# Designing a minibinder for acyl-CoA thioesterase

The target is an acyl-CoA thioesterase, with this sequence: MTLREQEIQRRTELSVTRVTKAVFPSTTNHHNTLFGGTALAWMDEVSFIAATRFCRLPLVTVSTDRIDFNHPIAAGSIVELVGRVVKVGNTSLKVEVEVFVESMSCDGREKAIHGLFSFVAIDDDKRPVPVLPGFAT

The starting design is a 71-residue minibinder: GKDLSHVRVVANLNKDGTPKSYIVFTKDLEFVARLTPREFNYFLSLPGPKTLEMKKVEGDLDEEEARAELR

In silico complex, binder last:
């Protein structure tokens, strides 16, 4: 394993971002499920935080995000969002966000939503810069 | 009808980053609808698995401009 790969592994572990929320009626639609736009906003935030923790550089999104909605999330559920860096390019990062749901009445959880979010590190002139400066590729 | 289990979307954002509207296409870039944020949230709540490919833009792109953003 190269020095760059070791640093990637170290930063990936330290940048994992977890947020737990209860799904209240104010965040649900008329079918008593979480609004998809609210879930997306939470996933955007978690992905950005994980990416920032990884590289500590200014970041922009430059590519299409991919989000898979597997099933709706009921009101009264507990959700956990987990963001982690899953791919590191020269100037880019991909962050996976998983949204797990559990009921208040039983054990176990399911993955309800999966998203893949892409970021590019930039300088003050908006030009791409290496995410791990000083590590040989 | 059109298969909406996989859609490609341009989100038009206000300057503060909040969504203004969504331009929705099929996987093959056939126009489906221009949705308000409330309508888009309702679409996402419909039953069945969905895959969403989304690009965010600060502005107010129309159908053809949005299609060009996704190509």

Every structure and every effect on binding described here is a computed prediction, not a measurement.

1. What do H6Q and N41S do to the starting design? The binder's H6 grazes target R66, while N41, in the binder's helix, rests against target F35 and hydrogen bonds to the backbone of target G37. Predicted affinity is lower, so the starting design remains the current lead. S41 keeps the hydrogen bond but loses F35, Q6 makes no lasting contact, and binder L52 slips off target I67. Serine may be too short to do both of asparagine's jobs.

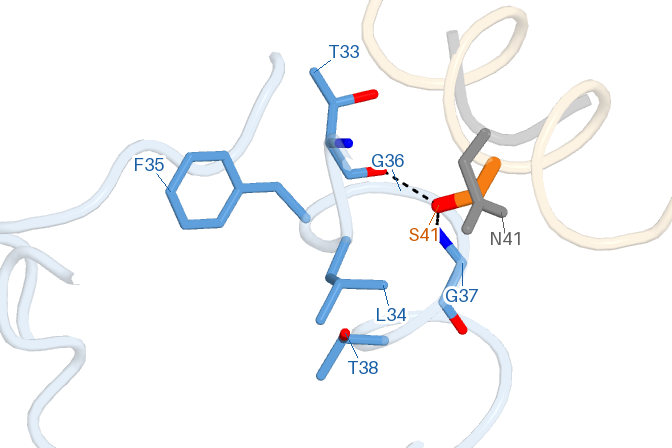
N41S beside target F35, G37 and T38, with the old side chain in gray, the new one in orange and target residues in blue. Here and below, any dashes link polar atoms that lie close in one sampled model; the description keeps to bonds found in a majority of the models.

2. How does a mutant with K50M and L52E fare? Loop residue K50 shares a backbone hydrogen bond with target F69. L52, on the binder's fourth strand, pairs backbones with target I67 and lies against the side chains of I67 and F69. Predicted affinity is far lower, and no reliable complex forms in the model. A likely cause is the cost of burying glutamate's charge against two hydrophobic residues.

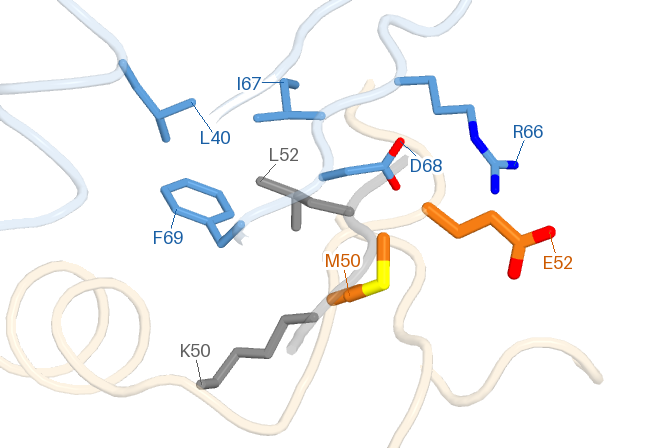
L52E and K50M, overlaid on the earlier pose, near target I67, D68 and F69.

3. What about S45L with L52R? Helix residue S45 only brushes target N29, and L52 sits against target I67 and F69. This mutant has much lower predicted affinity and no dependable pose. Arginine's long, charged side chain probably suits that nonpolar patch poorly, though S45L could contribute.

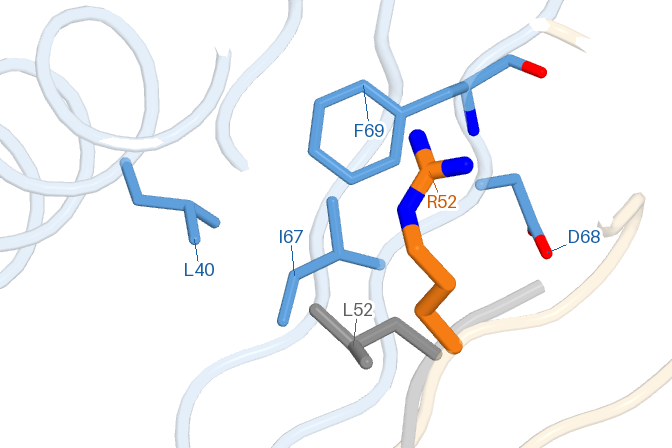
L52R, overlaid on the earlier pose, near target L40, I67 and F69.

4. Where do H6T and L52K take the design? They replace the light touch on target R66 and the leucine covering target I67 and F69. Again, predicted affinity is far lower, with no trustworthy placement of the binder. Charges of both signs have now been tried at 52, which suggests that the problem is losing leucine's fit.

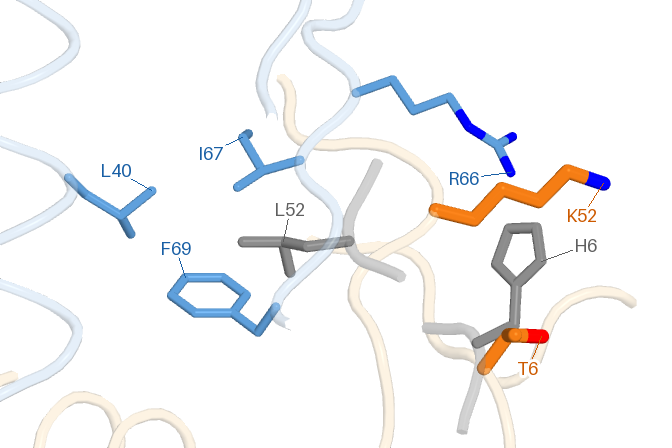
L52K and H6T, overlaid on the earlier pose, near target R66, I67 and F69.

5. What happens with L44Q and E53L? L44 reaches from the helix to target G36 and F69, and strand residue E53 leans on target T64. The result is much lower predicted affinity, without a credible pose. Glutamine puts a polar amide where leucine covered nonpolar surface, a plausible cause that cannot be separated from E53L.

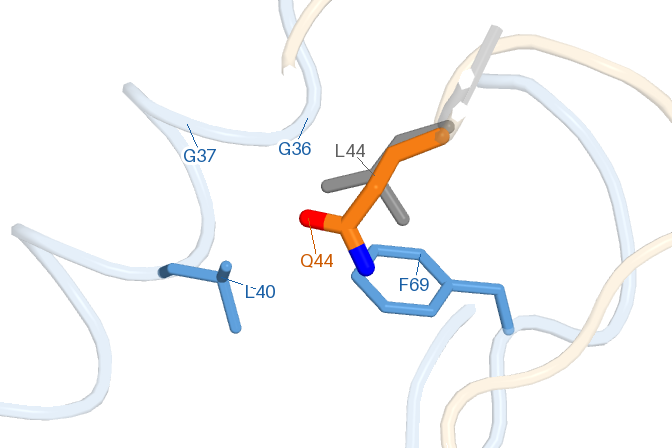
L44Q, overlaid on the earlier pose, near target G36, G37 and F69.

6. How do the loop substitutions G48R and K50M play out? G48 skims target F69, and K50 bonds to that residue's backbone. Predicted affinity is higher, and the mutant becomes the current lead. R48 still only skims F69 and M50 keeps the backbone bond, so the contacts do not explain the gain. Replacing a flexible glycine might steady the loop. Since methionine is tolerated here, L52E looks the likelier culprit in mutant 2.

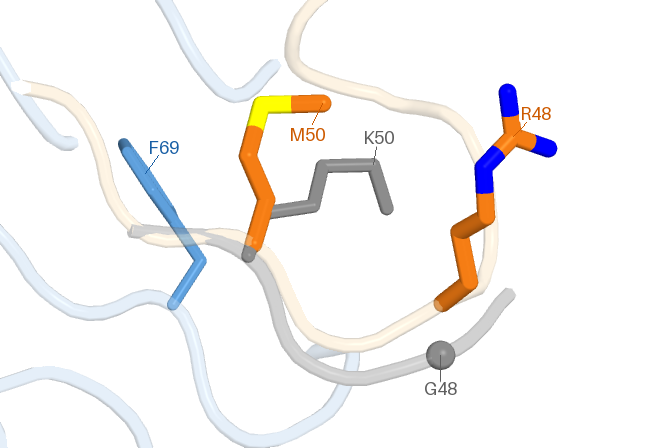
K50M and G48R beside target F69.

7. What follows from M50K plus K55R? M50 holds the backbone bond to target F69, while strand residue K55 lightly meets target V62 and T64. The mutant comes out lower in predicted affinity. K50 retains the bond, and R55 settles on T64 as binder E53 leaves it. Binder S45 trades a hydrogen bond to target G36 for contacts with target N29 and F35. Arginine may be displacing a useful neighbor.

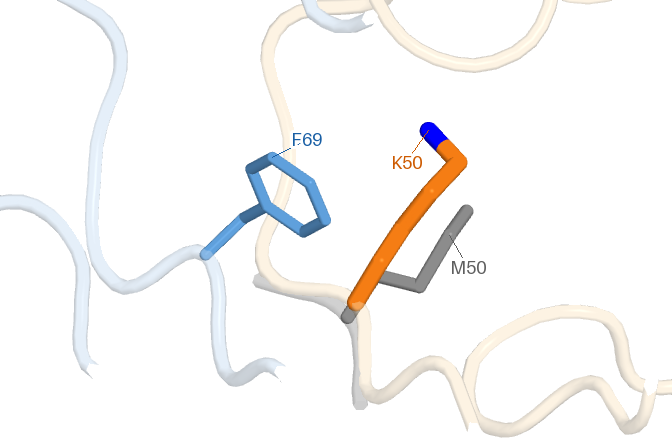
M50K beside target F69.

8. What is the effect of L52F and K55Y? L52 nestles against target I67 and F69, and K55 has only marginal contact with target V62 and T64. Predicted affinity is far lower, and the model finds no convincing complex. Phenylalanine is hydrophobic, but its ring may not fit the space leucine occupies. The tyrosine could also be responsible.

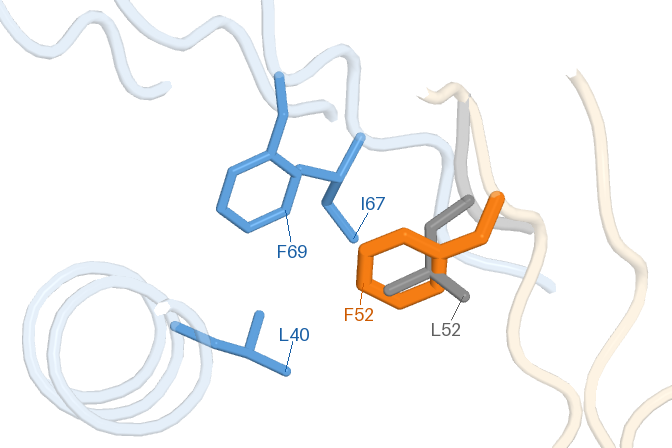
L52F near target L40, I67 and F69.

9. And L46D together with M50K? Helix residue L46 has no consistent target contact, and M50 pairs with the backbone of target F69. Here predicted affinity is higher, so both substitutions enter the current lead. K50 keeps the bond and also lies against F69. Binder S45 gains packing on target N29 but loses its bond to target G36, and binder P47 meets target P72. D46 stays off the target, where a charge may suit solvent better than leucine does. M50K also appeared in mutant 7, so restoring lysine is no guarantee of a gain.

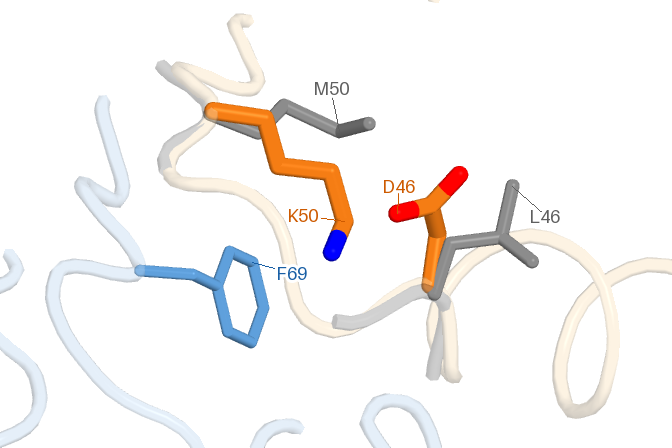
M50K and L46D, shown with target F69.

10. What comes of N41G and L52A? In the current lead, N41 lies against target F35 and G37 and hydrogen bonds to the backbones of target G37 and T38. L52 still covers target I67 and F69. Predicted affinity ends up far lower, with no reliable pose. Both substitutions strip away contacting atoms, and glycine may also loosen the helix, so either could account for the loss.

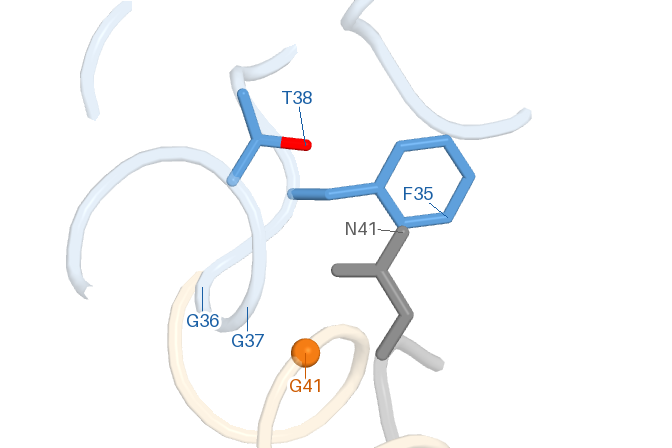
N41G near target F35, G37 and T38.

11. How does the binder respond to K50N and K55W? K50 meets target F69 through both backbone bonding and packing, while K55 grazes target V62 and T64. Predicted affinity is lower. N50 keeps only the backbone bond, and W55 lies on target S63 and T64. Binder D46 and R48 pick up target H31 and F69, but binder P47 and P49 lose target P72 and N70. The loop seems to shift without a net benefit.

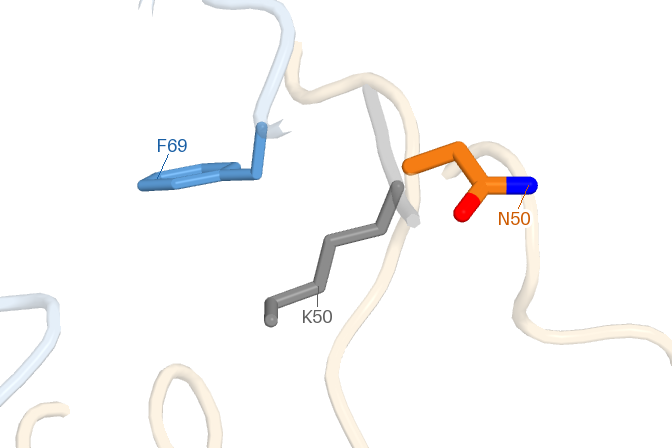
K50N beside target F69.

12. What if the loop takes R48L and P49D? R48 just reaches target F69, and P49 rests on target N70. The mutant's predicted affinity is much lower. Both new residues make only glancing contacts around F69 and N70. Binder L44 and K50 stop packing on F69, and binder S45 moves from target N29 to F35, while L44 gains a backbone bond to target G36. Losing proline's rigidity may unsettle the loop, though R48L may matter too.

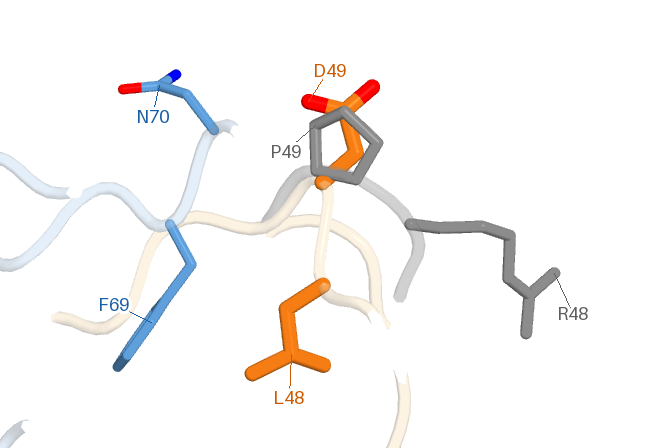
R48L and P49D near target F69 and N70.

13. How do Y42L and M54W compare with the current lead? Y42, on the helix, lies against target F35. Strand residue M54 touches target L40 and pairs backbones with target D65. Predicted affinity is lower for this pair. L42 hardly reaches F35, while W54 keeps methionine's contacts and adds packing and a hydrogen bond with D65. Tryptophan's bulk might strain the strand pairing, but the contacts give no clear answer.

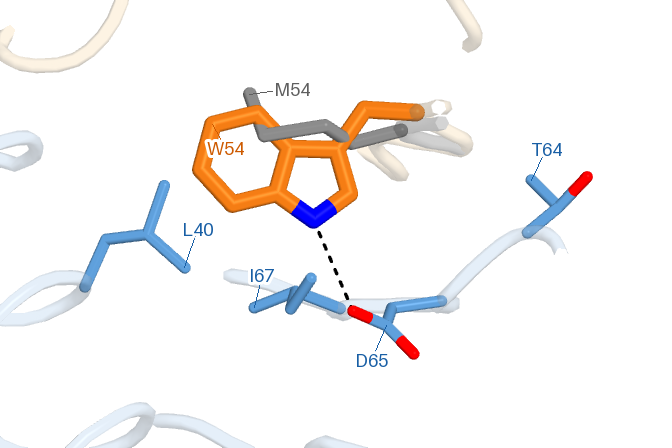
M54W among target L40, T64, D65 and I67.

14. What do Y42E and P47N bring? These helix positions rest on target F35 and P72, respectively. Predicted affinity is far higher, making this mutant the current lead. Neither new residue keeps a steady target contact, and binder L44, S45 and P49 lose their packing on target F69, N29 and N70, respectively. The contacts therefore offer no explanation. Polar side chains may simply suit these peripheral positions, or removing proline may relax the end of the helix.

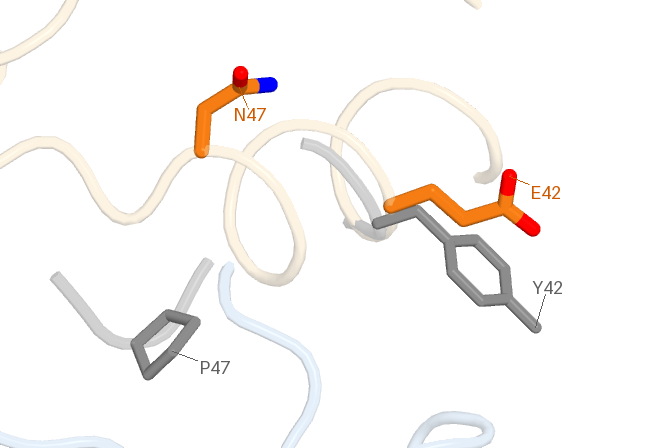
P47N and Y42E, with the old binder overlaid on the new pose and no target residue close enough to draw.

15. What results from L44K with L52I? L44 now lies against target G36, and L52 against target I67 and F69. Far lower predicted affinity follows, and no pose can be trusted. Lysine brings charge to a close nonpolar contact, while isoleucine branches nearer the backbone than leucine and may pack differently. Either could be the cause.

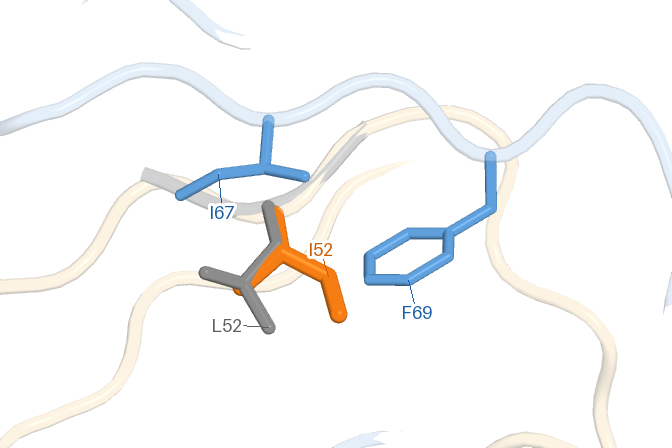
L52I beside target I67 and F69.

16. What difference do F40Y and D46E make? In the helix, F40 brushes target L40, and D46 brushes target H30 and H31. Predicted affinity is lower. Y40 remains a marginal contact, while E46 hydrogen bonds to both histidines and binder S45 bonds to target N29. Such bonds may not repay the cost of shedding water, or the tyrosine hydroxyl may be unwelcome within the binder.

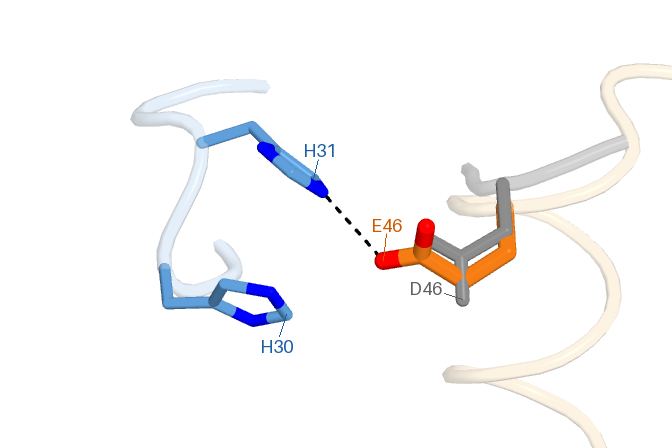
D46E beside target H30 and H31.

17. How does the design fare with R48P and K56Y? R48 now rests on target P72, and strand residue K56 forms salt bridges with target D44 and D65. Predicted affinity is much lower. P48 loses steady contact, and Y56 lies along target T61, S63 and T64, pairing backbones with target V62. Binder M54 switches its backbone partner from target D65 to T64, and binder E53 leaves T64. Losing the positive charge may let the strand slip, although proline could also distort the loop.

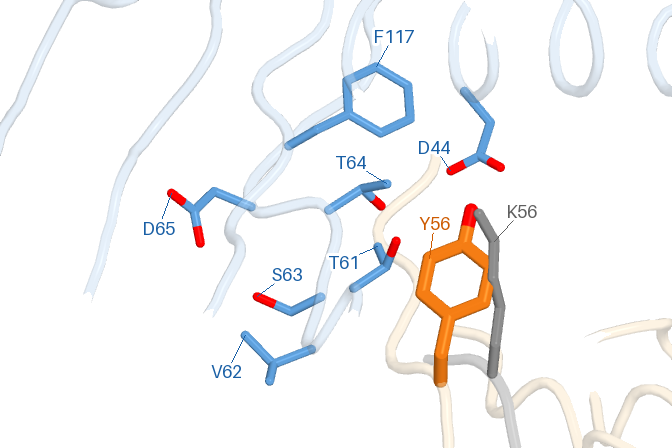
K56Y with target D44, D65 and the stretch from T61 to T64.

The best design overall is mutant 14, which carries Y42E, L46D, P47N and G48R and has far higher predicted affinity than the start: GKDLSHVRVVANLNKDGTPKSYIVFTKDLEFVARLTPREFNEFLSDNRPKTLEMKKVEGDLDEEEARAELR

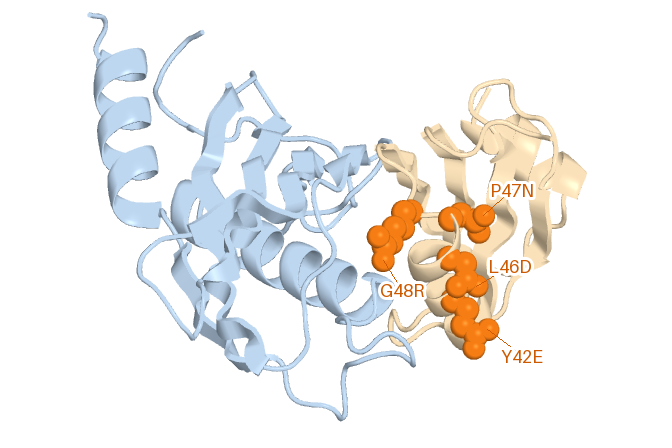
The final complex, with the target in pale blue, the binder in pale orange and side chains that differ from the start as orange spheres.

For this target, the predictions favor a binder that lays a strand alongside the target's own, with backbone bonds from binder K50, L52 and M54 to target F69, I67 and D65. Leucine is the preferred side chain at 52, covering target I67 and F69. All six replacements, whether charged, smaller, aromatic or differently branched, came with loss of a reliable pose, although each had a companion substitution. Nearby, binder T51 packs against target R66 and hydrogen bonds to target D68, binder E53 rests on target T64, and a positive charge at binder 56 meets target D44 and D65.

On the binder's helix, the models favor asparagine at 41 for target F35 and the G37 backbone, and a nonpolar leucine at 44 against target G36. The gains came in mutants with polar residues at the peripheral positions 42, 46 and 47 and arginine at 48, which ends up against target P72. The predictions argue for keeping binder P49 and against larger residues at 54 and 55. Extra contacts alone are a poor guide, since several mutants gained them while losing predicted affinity.